The target was an HPr domain-containing protein from Gracilibacillus, possibly a single domain of it. Its binding site was a mostly helical, largely hydrophobic patch bordered by a loop.

Target sequence: MKKFLSTQVTLEEKLSMKQIISFFQYEKNYNGSIYILGNHQMISLHDLPGLVAFSLLTSADCDVQFVVEGINPEQALEDLQNYLTTDGYYLVN

Starting minibinder, 67 residues: MSREELFERRKRKRPEFKERLKTDPEFFQRWRSLLGEELKTPEEIFDKLVASFPLETVDGMIELALQ

Backbone model:
């Protein structure tokens, strides 16, 4: 049974191409639908051109929301948030 | 296909994108931050995109970024 879940995340840094590709690839293999919301936009993670355009407007300390509808949405949200974390470099800053 | 025909096909958003990369330093830096700081010219930005993604996908990215 598909379930709906969402979470808001404050970005520590502007979204990178590596993170965007990770989001796109994750959604590609996910049993459900995933969206990122921010700046009054809603972008499907299946929409790679849209994700790139979205990321160009992001910055540190901006809020984004992930919305997941599908199988095991709790795990999906955790995985997406893990793509946002960097190695100890961020902890030093 | 002649050089004039290739040039006419490139009249879509690609020339506008490259020109904006040259004339808008903030726009250029956004793309460098996204793709890698080692990229020093508008041509390198475009070349990185077409090396990484199908051309149709790159055209979509450019069109949305210019809005």
């Amino acid at each position: 049974m598909k379930k709906f879940l969402s979470t808001q995340v404050t970005l520590e840094e502007k979204l990178s191409m590596k993170q965007i590709i990770s989001f796109f690839q994750y959604e590609k293999n996910y049993n459900g639908s995933i969206y990122i919301l921010g700046n009054h936009q809603m972008i499907s993670l299946h929409d790679l051109p849209g994700l790139v355009a979205f990321s160009l407007l992001t910055s540190a300390d901006c809020d984004v929301q992930f919305v997941v509808e599908g199988i095991n949405p709790e795990q999906a949200l955790e995985d997406l948030q893990n793509y946002l974390t960097t190695d100890g470099y961020y902890l030093v800053n | 296909m002649s050089r004039e025909e290739l040039f006419e096909r490139r009249k879509r958003k690609r020339p506008e994108f490259k020109e904006r990369l040259k004339t808008d330093p903030e726009f250029f830096q956004r793309w460098r931050s996204l793709l890698g700081e080692e990229l020093k010219t508008p041509e390198e930005i475009f070349d990185k995109l077409v090396a990484s993604f199908p051309l149709e996908t790159v055209d979509g990215m450019i069109e949305l970024a210019l809005q």

All structures and binding outcomes here were predicted by computation, and none was measured.

In the starting model, the binder's helix 2 laid R30, W31, S33, L34 and L35 across target K14, S16, M17, V52 and L56. The binder's loop residue F53 rested against target M17, I21 and L48, while T57, M61 and L64 of its helix 4 gathered around target P49. Each trial changed the best design so far, called the baseline.

In trial 1, M61L yielded a much looser predicted binder. Binder M61 had reached from helix 4 to target L48, P49 and V52, and with leucine there the binder could not be placed reliably. Both side chains are hydrophobic, so the slender, flexible shape of methionine may have been what mattered.

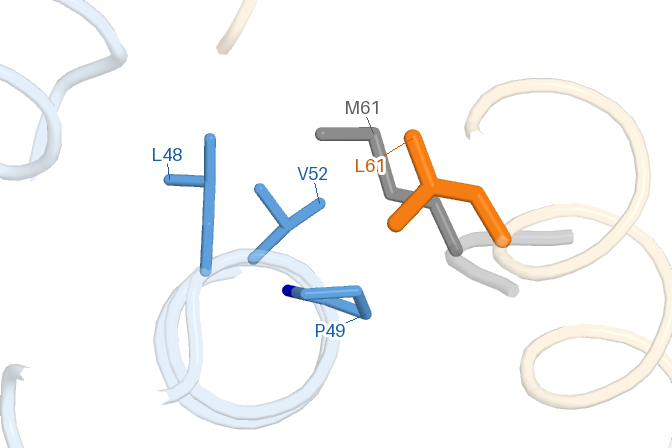
M61L overlaid on the baseline pose by target L48, P49 and V52, with the old side chain gray, the new one orange and target residues blue. Throughout, dashed lines are the polar contacts of just the one model drawn; the discussion ignores those that don't recur across predictions.

Trial 2 combined L34Q with M61L and came out behind the baseline in the prediction. Binder L34 had nestled against target S16, M17 and L56, sharing a backbone hydrogen bond with M17. Polar glutamine seems ill suited to that setting, yet the setback was smaller than with M61L alone, and no dependable pose emerged to explain why.

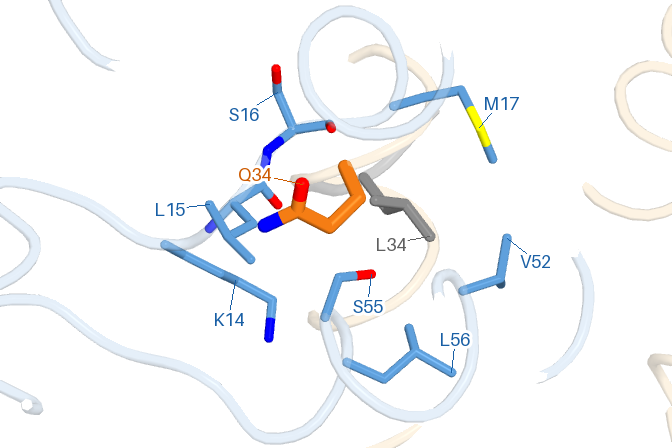
L34Q overlaid on the baseline pose, with target residues including S16, M17 and L56.

Versus the baseline, P42A, I45V and V50I in trial 3 were predicted to bind far worse. None of these positions in the binder's helix 3 had touched the target consistently, but the variant had no convincing placement. The changes may have disturbed the binder's own packing.

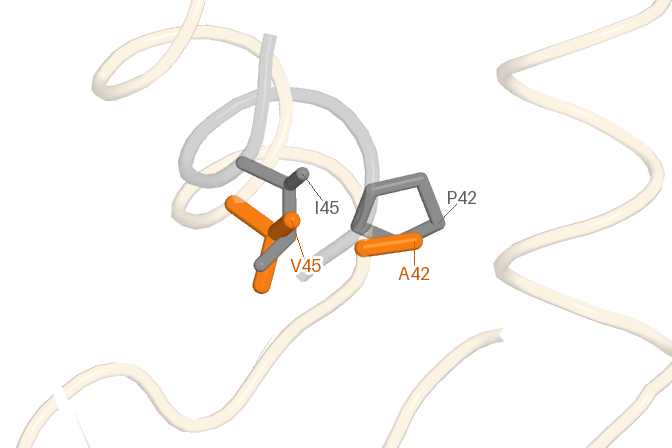
P42A and I45V overlaid on the baseline pose, with no target residue near enough to draw.

A65S, applied in trial 4, gave a tighter predicted binder and became the baseline. Alanine in the binder's helix 4 had only grazed target L56, and serine grazed both A53 and L56. A small polar group may suit this rim of the site, though such light contacts hardly explain the gain.

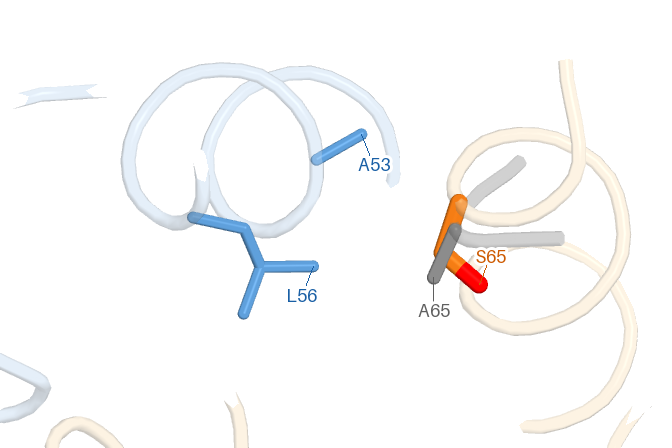
A65S beside target A53 and L56.

When trial 5 tested M61L with S65 in place, the prediction put it far behind the baseline. Binder M61 had still covered target L48, P49 and V52, and leucine again left the pose uncertain. The nearby serine evidently did not make a branched side chain acceptable here.

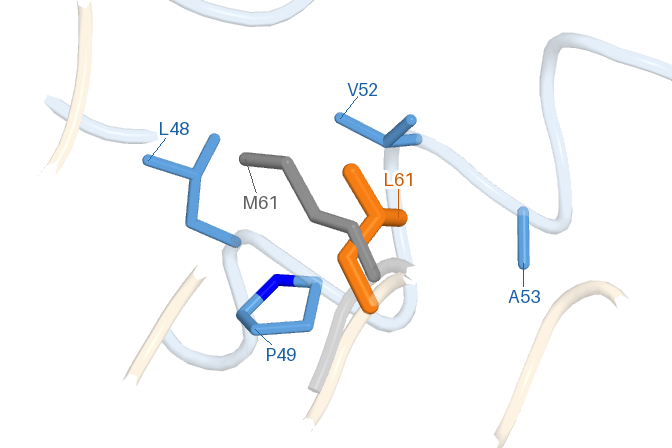
M61L overlaid on the baseline pose by target L48, P49, V52 and A53.

In trial 6, F7E with S33D was predicted to bind better than the baseline, and both were carried forward. Binder S33 had rested against target K14, and aspartate kept that contact while adding a salt bridge. Binder L35 also regained its starting contact with target M17. Position 7, in the binder's helix 1, made no lasting contact in either form, so the charge pair is the likelier cause, although it was not tested alone.

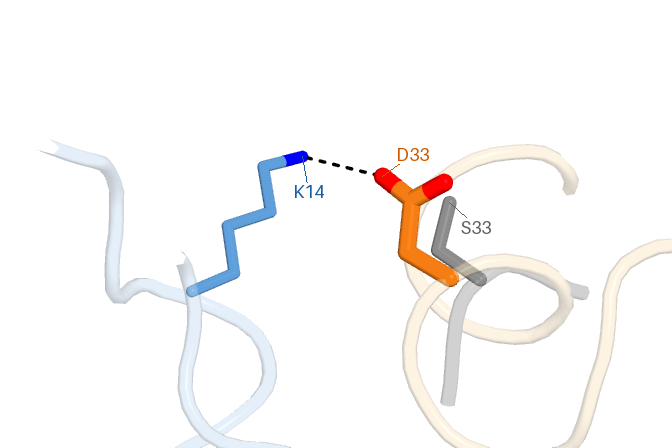
S33D beside target K14.

L64A in trial 7 yielded a binder predicted to be about equivalent to the baseline, which was retained. Alanine met target P49 as leucine had, although binder T57 lost its contact with that proline. The extra bulk of leucine apparently contributed little.

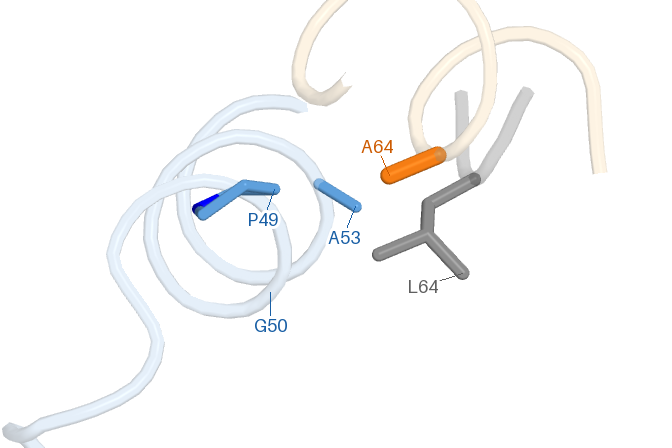
L64A beside target P49, G50 and A53.

Trial 8 tested F53L, which fell far behind the baseline in predicted binding. From its loop, binder F53 had pressed against target M17 and L48, whereas the leucine variant found no reliable pose. A broad aromatic ring probably spanned these hydrophobic residues in a way that the smaller leucine could not.

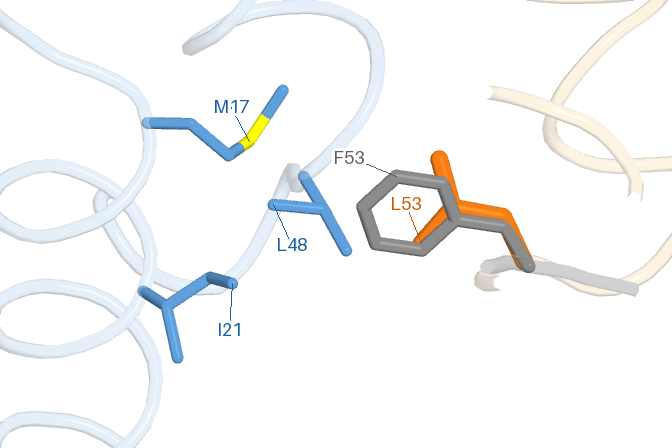
F53L overlaid on the baseline pose by target M17, I21 and L48.

Compared with the baseline, R30F, L64I and S65K in trial 9 were expected to bind far worse. Binder R30 had leaned on target L56, binder L64 had met target P49, and binder S65 had brushed target A53 and L56. The new contacts could not be modelled with confidence. Lysine might have crowded the rim, or isoleucine weakened the helix, but no single change could be blamed.

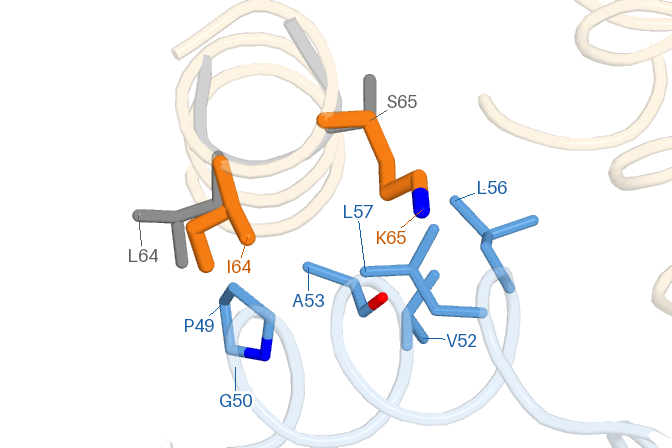
L64I and S65K overlaid on the baseline pose, with target residues including P49, A53 and L56.

In trial 10, L64M produced a looser predicted binder. Methionine preserved leucine's contact with target P49, while binder T57 lost its own. That loss had also accompanied alanine at no evident cost, so the contacts did not explain the difference.

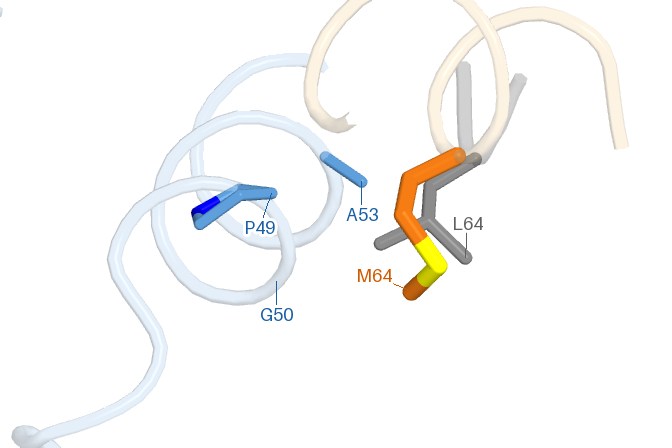
L64M beside target P49, G50 and A53.

L35R, tested in trial 11, came out far behind the baseline in the prediction. Binder L35, in helix 2, had lain against target M17, and the arginine variant could not be positioned with any certainty. Placing a charge against this nonpolar side chain probably cost hydration and offered little in return.

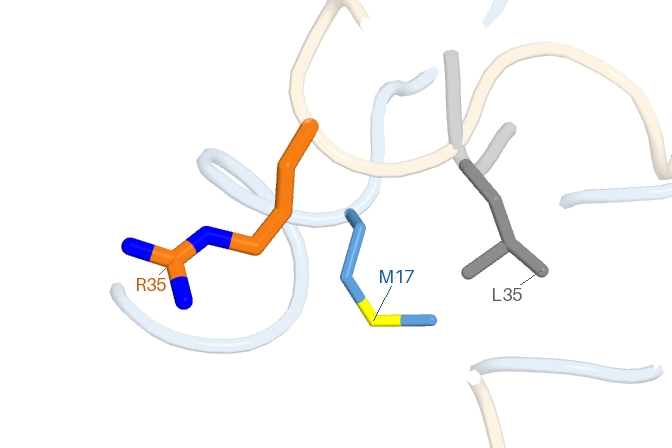
L35R overlaid on the baseline pose by target M17.

Against the baseline, R30F, G60M and S65F in trial 12 were computed to bind far worse. Binder R30 had contacted target L56, while binder G60 and S65 had skimmed the surface at target P49, A53 and L56. No trustworthy pose remained. Two large side chains may not have fitted where small ones had been, though R30F, shared with trial 9, could also have been responsible.

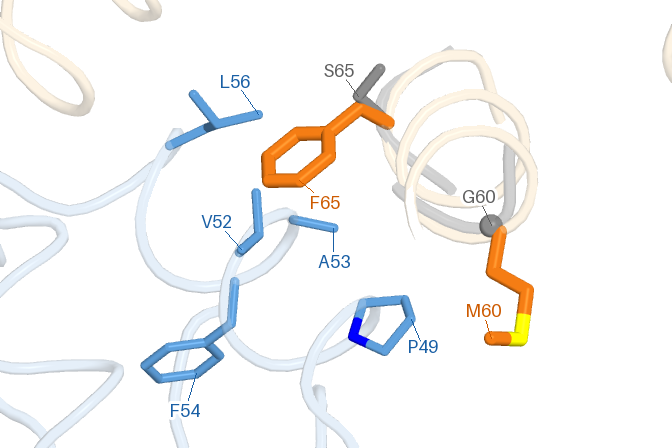
S65F and G60M overlaid on the baseline pose, with target residues including P49, A53 and L56.

Trial 13 applied R30I, L34Y and T57I, yielding a much looser predicted binder in a different pose. Binder position 30 moved from target L56 to I21. Binder position 34 left target S16, M17 and L56 for F24 and L48, giving up its backbone hydrogen bond, while binder position 57 stayed on target P49. Tyrosine may have been too large for leucine's place, but its effect was not isolated.

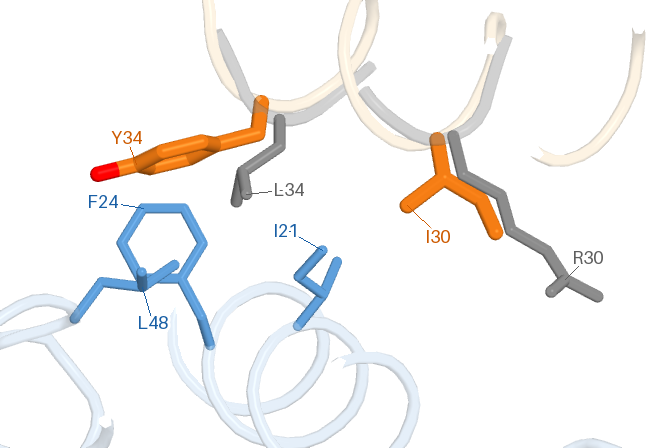
L34Y and R30I by target I21, F24 and L48, with the old binder overlaid on the new pose.

With D33W and L34R, trial 14 landed far behind the baseline in predicted binding and had no credible pose. The changes removed both the acid that paired with target K14 and the leucine that sat among target S16, M17 and L56. Either loss could have unsettled the binder's helix 2 on the site.

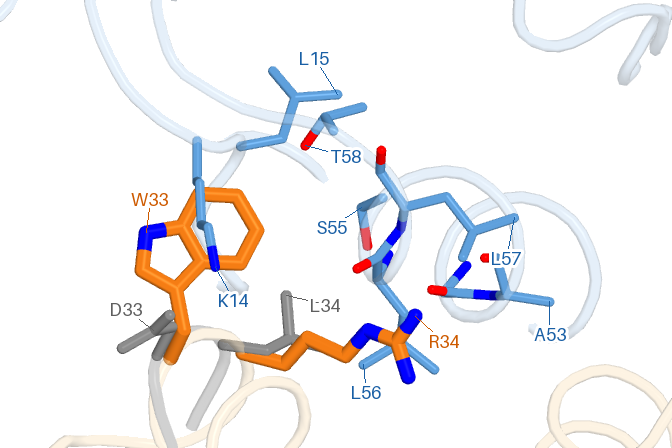
L34R and D33W overlaid on the baseline pose, with target residues including K14, V52 and L56.

Versus the baseline, D33P in trial 15 was predicted to bind far worse. Proline could not replace the salt bridge from binder D33 to target K14, and the pose became uncertain. Since uncharged serine had been workable here, proline probably did further harm by distorting helix 2, as it lacks the amide hydrogen used in helical hydrogen bonds.

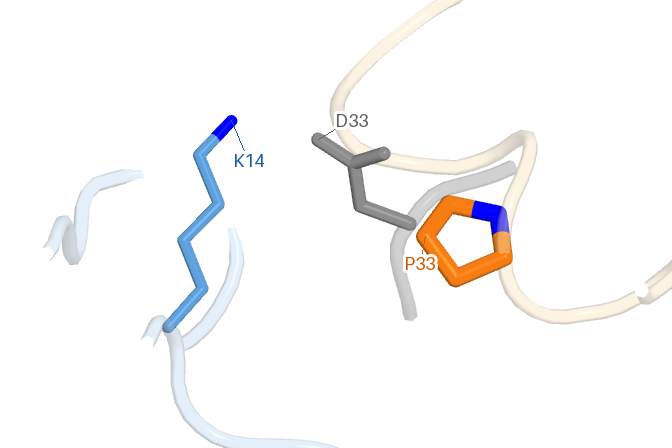
D33P overlaid on the baseline pose by target K14.

K48Y in trial 16 yielded a tighter predicted binder and was kept. Lysine, in the binder's helix 3, had made no persistent contact with the target, whereas tyrosine just reached target M17. Aromatic rings often associate favorably with methionine, which may have helped, although the touch was light.

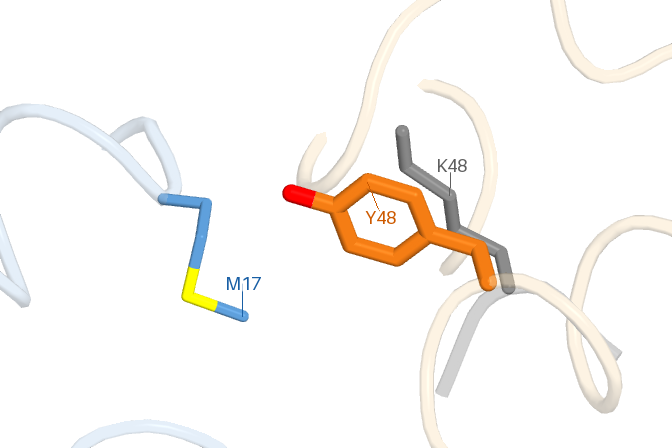
K48Y beside target M17.

Trial 17 tested P15V, L39G and E56S, which came out ahead in the prediction and joined the baseline. These binder positions, in helix 1, a loop and helix 4 respectively, had no stable contact with the target before or after. Binder Y48, however, now sat fully against target M17. The changes may have adjusted the binder's fold, but their separate contributions are unknown.

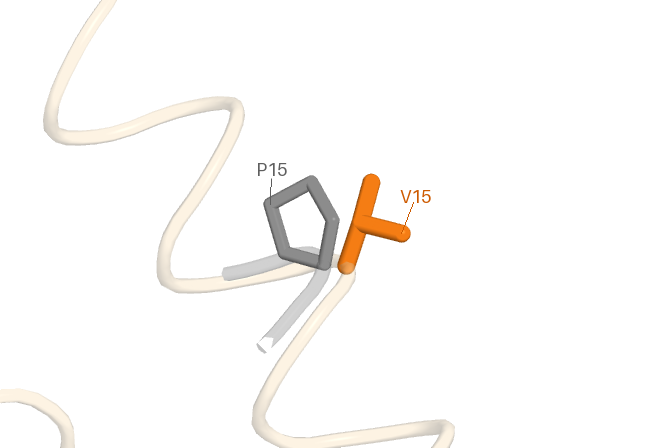
P15V, with no target residue near enough to draw.

Relative to the baseline, L64Y in trial 18 was expected to bind worse. Binder L64 had by then been contacting target P49 and A53, and tyrosine kept both while adding target G50. The wider contact did not account for the result, though the bulky ring or its hydroxyl may have been awkward to accommodate.

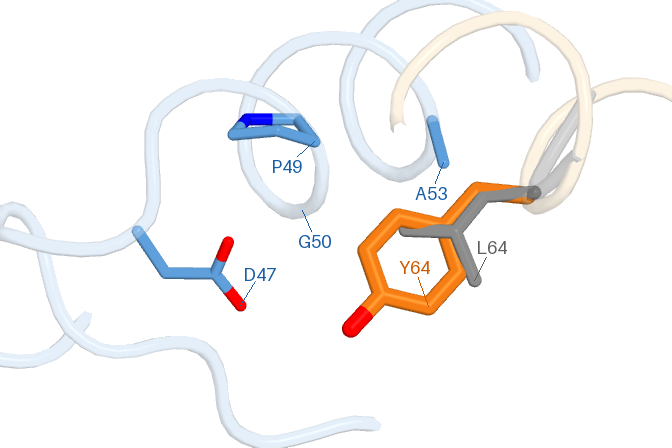
L64Y beside target D47, P49, G50 and A53.

In trial 19, D33E with Y48K gave a looser predicted binder. Glutamate maintained the salt bridge to target K14, but lysine gave up tyrosine's contact with target M17. Binder R30 also traded its packing against target L56 for a hydrogen bond to that residue's backbone. Losing the tyrosine is a plausible cause in light of trial 16, though the longer acid may have contributed.

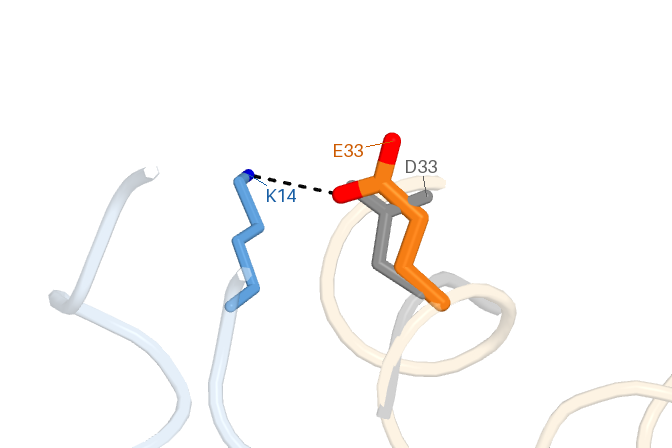
D33E beside target K14.

The best design was therefore the one from trial 17, carrying F7E, P15V, S33D, L39G, K48Y, E56S and A65S. It was predicted to bind far better than the starting design, with a confidently modelled interface.

Final sequence: MSREELEERRKRKRVEFKERLKTDPEFFQRWRDLLGEEGKTPEEIFDYLVASFPLSTVDGMIELSLQ

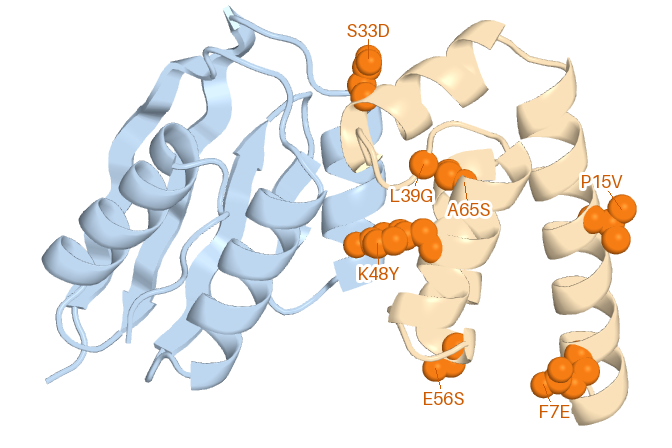
The final complex, with the target pale blue, the binder pale orange and side chains that differ from the start as orange spheres.

The predictions favored a binder that covered the target's hydrophobic patch with closely fitted side chains. Around target M17, that meant leucines at binder positions 34 and 35, phenylalanine at 53 and tyrosine at 48. Over target L48, P49 and V52, it meant methionine at binder position 61. Binder R30 and W31 covered target L56, although the former was never changed alone and the latter was never changed at all. At the edges, the favored designs offered aspartate at binder position 33 to target K14 and kept a small serine at binder position 65. Binder position 64 accepted leucine or alanine, but fared worse with methionine or tyrosine.

The predictions argued against leucine in place of binder F53 or M61, arginine among the hydrophobic contacts of helix 2, and proline within that helix. Combinations that added bulk at binder positions 60 or 65 also did poorly. Changes away from the interface moved predicted binding in both directions, suggesting that the fold supporting these side chains needs as much care as the contacts themselves.